# Editing an antibody Fv against an HTH LytTR-type protein

The target is an HTH LytTR-type domain-containing protein from Cytophagales.

Target sequence: MIKINYPQSNEILFLRGDINYTEFHLVDGKKVVSSFTLLRHQEKLGGFIRVSKNHLVNPEYVEEMELFGVYASLKMANGNLLKISRRRINYVKNSISIIK

Starting Fv, numbered sequentially along each chain: VH: EVQLVESGAEVKKPGSSVKVSCKASGGNFRTMRFSWVRQAPGQGLEWMGRILVRPGFTDYAQKFQGRVTITADESTSTAYMELSSLRSEDTAVYYCARQKKVGLKAYLAYWGQGTTVTVSS VL: QSALTQPASVSGSLGQSVTISCTGTSSDGGGLDFVSWYQQHPGKAPNLMIYLTTRASGVSNRFSGSKSGNTASLTISGLQAEDEADYYCSSYLSGSRIVFGGGTKLTVL

Co-folded model of the target and the binder:
């Protein structure tokens, strides 16, 4: 069984997807690249929140959700701001409110 | 089960610094969040700041910005709070607490026994 | 200063119920949306009793939390001598910062 290229969920801040690959952005600042799509990883990472076409976030490391009229961003624990797509704002807001 | 054990009482002179330790047992230290809270004699609770152990991200209350430093050492499972430029009004009991969240809403689930710091001239 | 207002003291007799209020103040129009409650006996660390409406592990069902508008309430039914303590409400500010109420001393008569 091959597990060495899949970081543990508590090591992941967020994932950034591109057309053909996904980056795991880790809490230690390192990145791990996967040839699987963001959607494939979303299916495996229960509880992670899809905030846009390109970003899947670990809710454990979300510090704040900022609303600016019709726009919104998540502030991650390392200070990064990740834009939430407009159609996902309510979904993300609801998803964050029920995280344990 | 998470237990938090703080270092012993300290007597300090004005102008000096104090560093309080908080050793955690149980659970996975590197995923923990810790807050520091103080309580002056006869007074209420005052939040000072917090740390995410990994990777060491901190946030401090404005009142303490520039004087407080919160750190963590994964190798010893110990969080630290250092308060510099001590004044008599810094005489208080200093608590470490394990911070948890529901969504974005933080609360303090487990508390250390407290460290008494006395600042006297 | 605290953004959460609690009465300085409340009292009740053994077996009675008491309610401790915690009222948020906000100039930005935000309401009190999350409250946690802590019990502190003299000389001891605070202990988590309630977060939102959930009792912490091991807390008696005599303790219950509720919220209406900008006011959260801690209700203690069937008062016992050991309930005599200081009680603090707490909420979070944006960016996961924590604020405490001024505390309420409960006296059991």

Every structure and effect described here comes from a computer prediction, with nothing measured in a lab.

## VH Thr31→Val

Q: VH Thr31 in CDR-H1 has no lasting contact with the target. What happens when valine replaces its hydroxyl with a methyl?

A: The edit is predicted to be neutral and is not kept. Valine finds no steady partner either, so polarity probably matters little here.

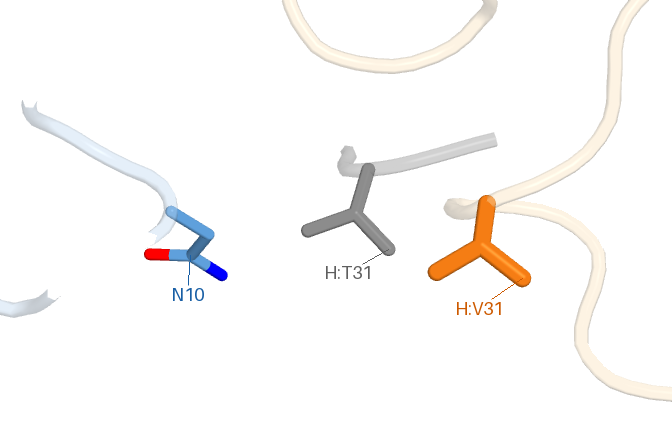
VH Thr31→Val near target Asn10, with the old side chain gray, the new one orange and the target blue. Throughout, dashed lines are the polar contacts of just the one model drawn; only those that persist from model to model count as bonds in the text.

## VL Ser94→Met

Q: VL Ser94 in CDR-L3 grazes target Glu64. Does a longer, hydrophobic methionine make a difference?

A: Predicted binding is about the same, and serine stays. Despite its reach, methionine also only brushes that glutamate.

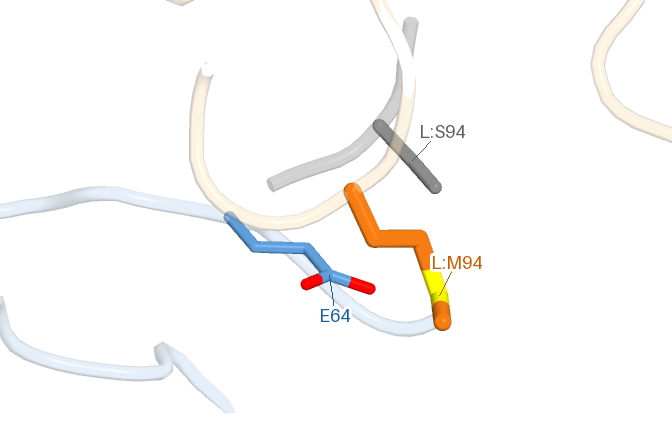
VL Ser94→Met beside target Glu64.

## VH Phe57→Tyr and VH Lys101→Asn

Q: VH Phe57 in CDR-H2 rests against target Ala77 and Asn78, while VH Lys101 in CDR-H3 hydrogen-bonds to the backbone of target Val62. What if they become tyrosine and asparagine?

A: The variant is predicted to bind far more weakly and is dropped. No reliable binding arrangement emerges. The shorter, uncharged asparagine may miss the backbone, or the added hydroxyl may fit poorly; the two effects cannot be separated.

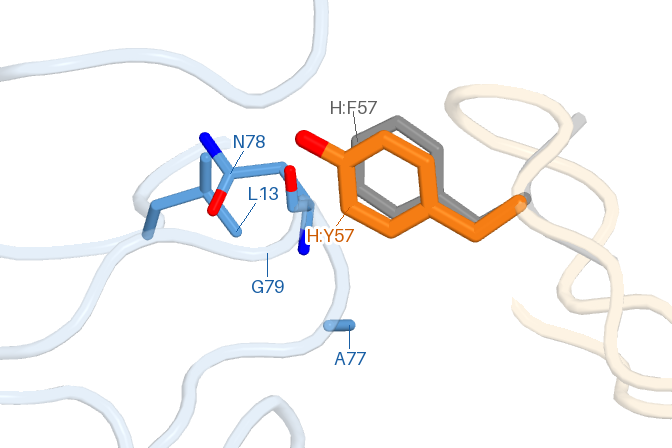
VH Phe57→Tyr, overlaid on the earlier pose, with target Leu13, Ala77, Asn78 and Gly79.

## VH Phe57→Val

Q: Suppose VH Phe57 alone changes, trading its ring against target Ala77 and Asn78 for a small valine. What follows?

A: The predicted effect is neutral, so phenylalanine remains. Valine only skims target Ala77, but VH Pro55 now leans on that alanine, perhaps compensating. The ring appears dispensable.

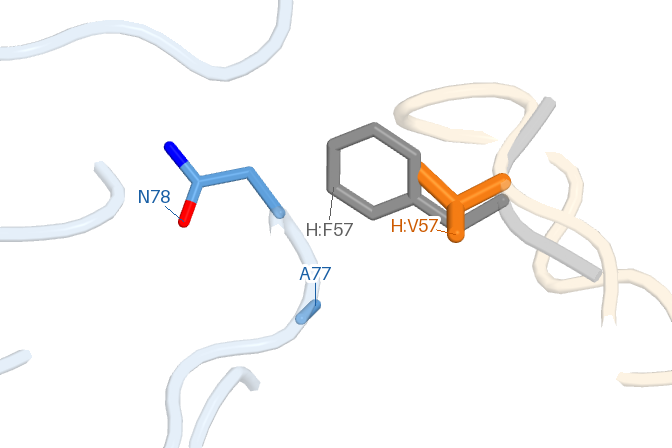
VH Phe57→Val with target Ala77 and Asn78.

## VH Arg50→Tyr and VL Gly95→Lys

Q: VH Arg50 in CDR-H2 forms a salt bridge with target Glu63, and VL Gly95 in CDR-L3 just reaches target Glu63 and Glu64. How do tyrosine and lysine fare in their places?

A: This variant is predicted to bind more tightly and becomes the best design so far. Tyrosine hydrogen-bonds to target Glu63, and lysine lies against target Glu64.

Nearby, VH Pro55 moves from target Val27 to Ala77, VH Phe57 exchanges target Asn78 for Glu63 and Lys75, and VL Ser96 loses a hydrogen bond to target Glu63. The gain may come from this resettling, and neither edit can take sole credit.

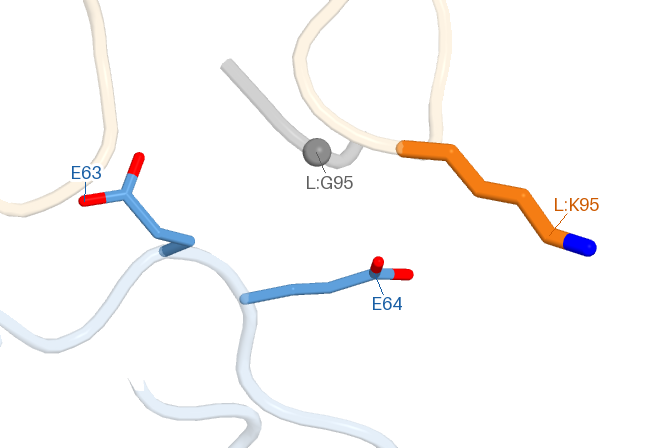
VL Gly95→Lys with target Glu63 and Glu64.

## VH Tyr50→Arg

Q: With VL Lys95 in place, what if VH Tyr50, hydrogen-bonded to target Glu63, returns to arginine?

A: The reversal is computed to be strongly unfavorable, and tyrosine stays. The salt bridge returns, but VH Phe57 loses target Glu63 and Lys75, and VH Leu104 loses target Met65. In this setting, the charge pair apparently cannot repay the lost packing.

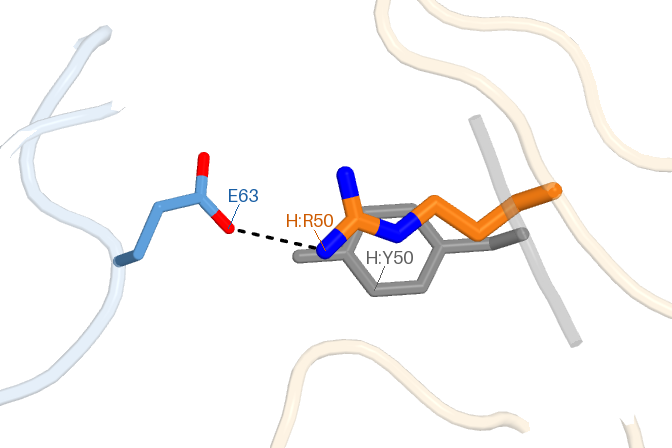
VH Tyr50→Arg beside target Glu63.

## VH Arg33→Leu

Q: VH Arg33 in CDR-H1 hydrogen-bonds to the backbone of target Glu60 and forms a salt bridge with target Glu63. What does leucine do here?

A: Its predicted effect is strongly negative, so arginine is retained. The Fv can no longer be placed with confidence, probably because leucine offers neither a charge nor a side-chain hydrogen-bond donor to this acidic patch.

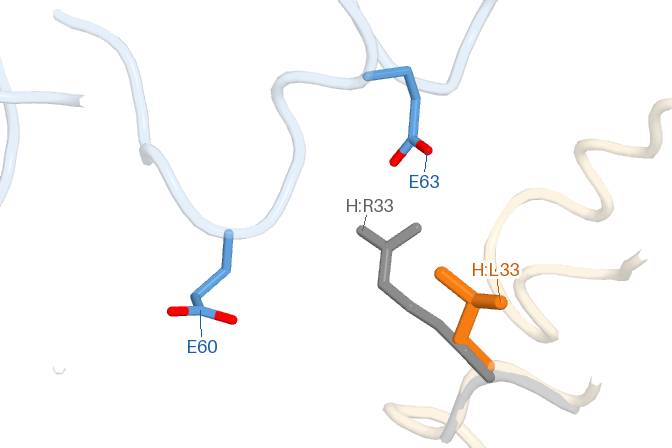
VH Arg33→Leu, overlaid on the earlier pose, with target Glu60 and Glu63.

## VH Leu52→Thr

Q: VH Leu52 in CDR-H2 sits against target Tyr61. How does the smaller, polar threonine compare?

A: It is predicted to bind more weakly and is set aside. Threonine keeps that contact and hydrogen-bonds to target Glu63, while VH Pro55 gains target Asn78 and VH Leu104 loses target Met65. The new bond may be worth less than the hydrophobic surface given up.

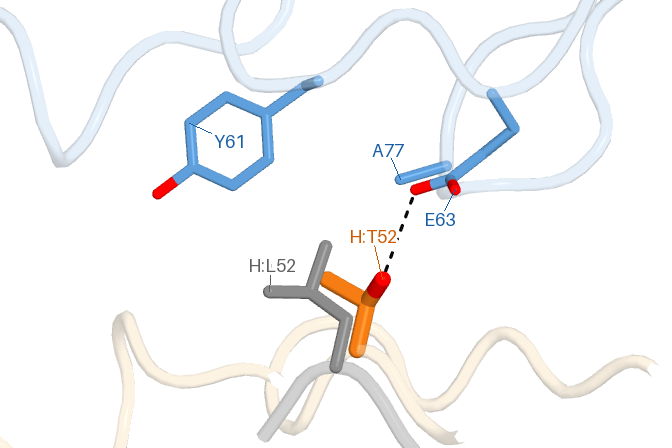
VH Leu52→Thr with target Tyr61, Glu63 and Ala77.

## VH Tyr50→Asn

Q: VH Tyr50 hydrogen-bonds to target Glu63. What happens with asparagine, another hydrogen-bond donor?

A: The edit is predicted to be highly deleterious and is discarded. The modelled complex becomes uncertain. Asparagine is plausibly too short to reach a glutamate that both tyrosine and arginine can engage.

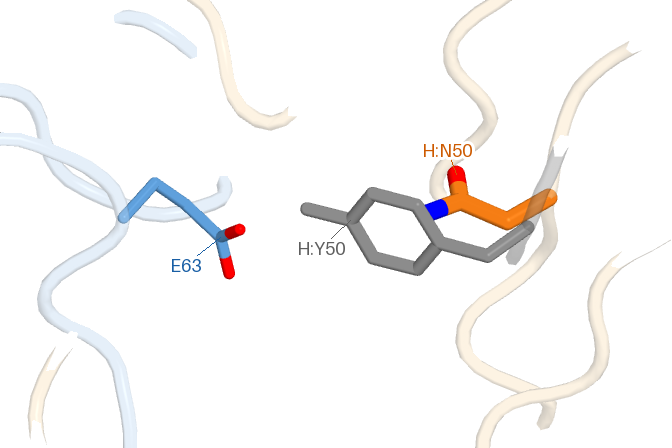
VH Tyr50→Asn beside target Glu63.

## VH Gly103→Ile

Q: VH Gly103 in CDR-H3 makes only glancing contact with target Ile96 and Ile98. What comes of putting an isoleucine beside them?

A: Binding is predicted to be much weaker, so glycine stays. No dependable pose remains to explain why, though a branched side chain could crowd the approach or strain the loop.

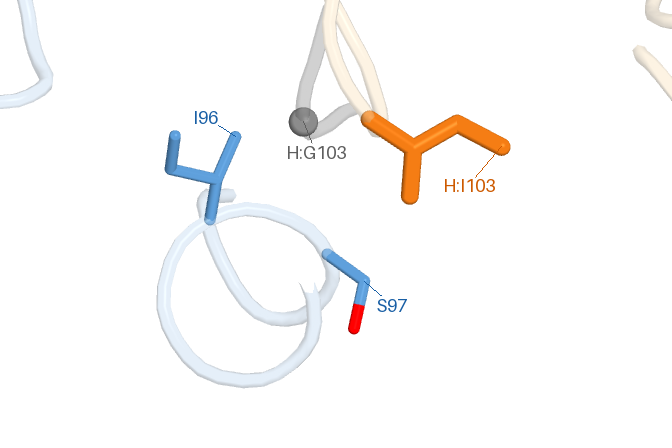
VH Gly103→Ile with target Ile96 and Ser97.

## VH Pro55→Leu

Q: VH Pro55 in CDR-H2 nestles against target Ala77. What if it becomes leucine?

A: This is computed to be very unfavorable, and proline is kept. The variant has no well-defined position on the target. Proline's ring restricts the backbone and may hold the loop in a shape that leucine cannot maintain.

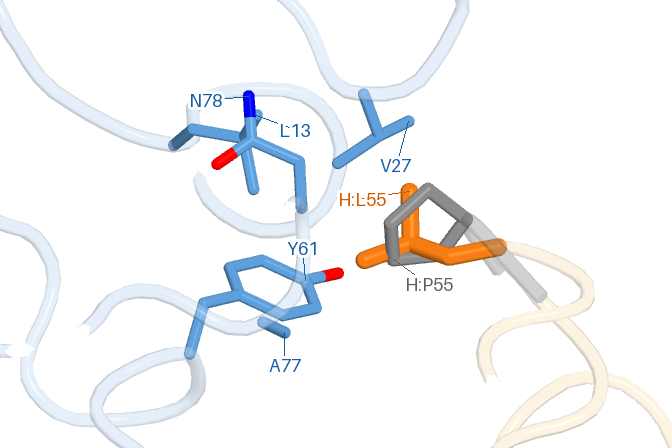
VH Pro55→Leu with target Leu13, Val27, Tyr61, Ala77 and Asn78.

## VH Phe57→Thr

Q: VH Phe57 now lies across target Glu63, Lys75 and Ala77. How does threonine do in its place?

A: The predicted effect is positive, making this the best design so far. Threonine hydrogen-bonds to the backbone of target Ala77. VH Arg30 gains a salt bridge with target Glu11 and VH Pro55 reaches target Asn78, although VH Leu104 loses target Met65.

The similarly shaped valine is neutral, which suggests that the hydroxyl matters, but that comparison comes from a different background.

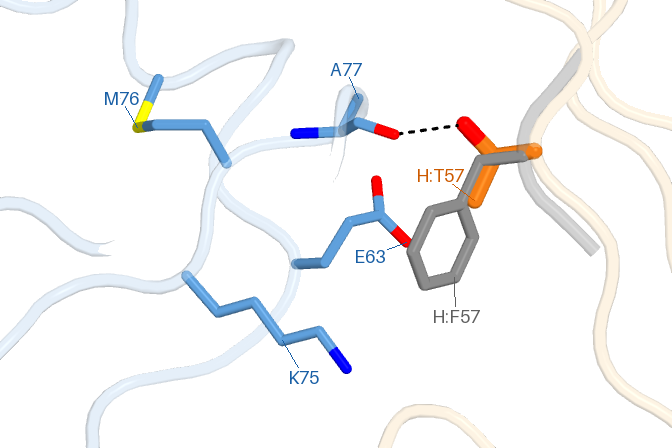
VH Phe57→Thr with target Glu63, Lys75, Met76 and Ala77.

## VH Gly103→Leu and VH Leu104→Val

Q: In CDR-H3, VH Gly103 grazes target Ile96, and VH Leu104 fits against target Val62, Glu64 and Ile96. What if they become leucine and valine?

A: The pair is predicted to be strongly deleterious and is not carried forward. VH Leu103 presses on target Ile96, while VH Val104 keeps target Val62 and Ile96 but loses Glu64. VH Lys101 gains a bond to the backbone of target Glu60, VL Phe34 meets target Ile98, and VL Ser96 switches from the backbone of target Glu63 to its side chain.

These contacts do not explain so large a drop. Losing glycine may contribute, as the isoleucine variant suggests.

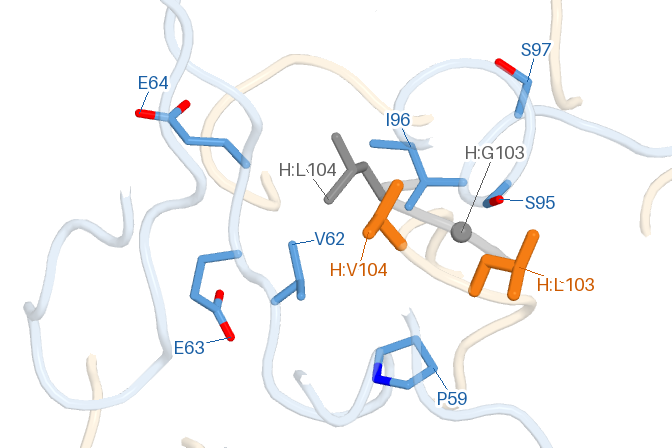
VH Gly103→Leu and Leu104→Val with target Pro59, Val62, Glu63, Glu64, Ser95, Ile96 and Ser97.

## VH Thr57→Asp and VH Leu104→Tyr

Q: VH Thr57 bonds to the backbone of target Ala77, and VH Leu104 contacts target Val62, Glu64 and Ile96. What do aspartate and tyrosine bring?

A: The variant is predicted to bind far more weakly, and neither edit is kept. Its placement is unreliable. Aspartate may be repelled by the acidic surface, tyrosine may be too bulky, or both.

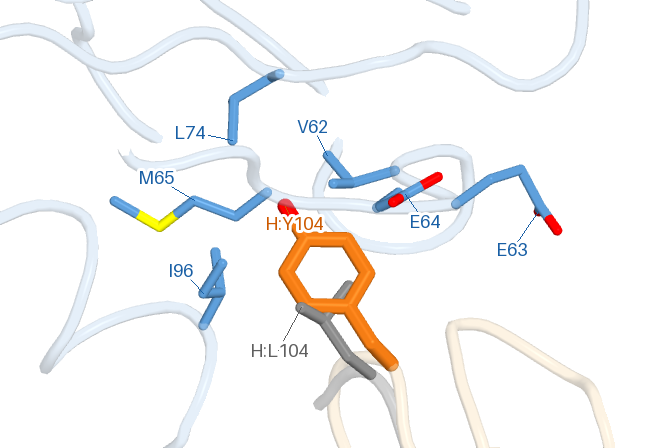
VH Leu104→Tyr, overlaid on the earlier pose, with target Val62, Glu63, Glu64, Met65, Leu74 and Ile96.

## VH Tyr50→Arg alongside VH Thr57

Q: VH Tyr50 still hydrogen-bonds to target Glu63. What does arginine do now that VH position 57 holds threonine?

A: Here the edit is predicted to be beneficial, and it is kept. The salt bridge with target Glu63 returns, VH Leu52 shifts from target Tyr61 to Ala77, and VH Lys101 gains a bond to the backbone of target Pro59. VL Ser96 loses its bond to the backbone of target Glu63.

Only VH position 57 distinguishes this from the earlier reversal. Perhaps the smaller threonine lets arginine engage without upsetting its neighbors.

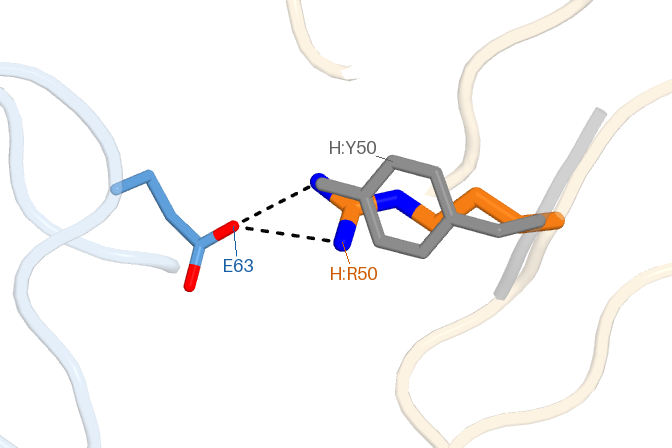
VH Tyr50→Arg with target Glu63.

## What this target wants from a binder

The last variant is the best overall. It differs from the start by VH Phe57→Thr and VL Gly95→Lys and is predicted to bind far more tightly.

Final sequence: VH: EVQLVESGAEVKKPGSSVKVSCKASGGNFRTMRFSWVRQAPGQGLEWMGRILVRPGTTDYAQKFQGRVTITADESTSTAYMELSSLRSEDTAVYYCARQKKVGLKAYLAYWGQGTTVTVSS VL: QSALTQPASVSGSLGQSVTISCTGTSSDGGGLDFVSWYQQHPGKAPNLMIYLTTRASGVSNRFSGSKSGNTASLTISGLQAEDEADYYCSSYLSKSRIVFGGGTKLTVL

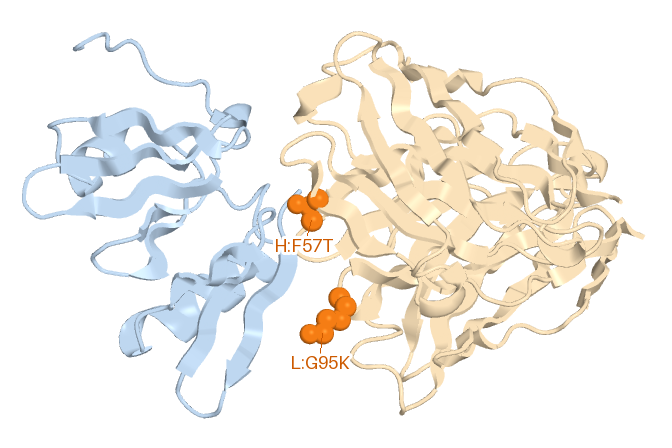
The final complex, with the target pale blue, the Fv pale orange and side chains that differ from the start as orange spheres.

The predictions favor long, positively charged side chains facing the target's acidic stretch from Glu60 to Glu64. VH Arg33 and Arg50 pair with target Glu63, and VH Lys101 bonds to the backbone of target Pro59 and Val62. VL Lys95 reaches target Glu64 through its own backbone, though it shows no benefit as a lone edit.

In CDR-H3, they favor glycine at VH 103, which bonds backbone to backbone with target Ile99, and leucine at VH 104, against target Val62, Glu64 and Ile96. Around target Ala77, they favor hydrophobic VH Leu52, rigid VH Pro55 and a small hydrogen-bonding threonine at VH 57.

They disfavor bulk at VH 103, leucine at VH 33 or 55, and short polar residues at VH 50 or 52. VH 50 and 57 are best chosen together: with VL Lys95 present, the predictions prefer VH Tyr50 beside Phe57, but VH Arg50 beside Thr57.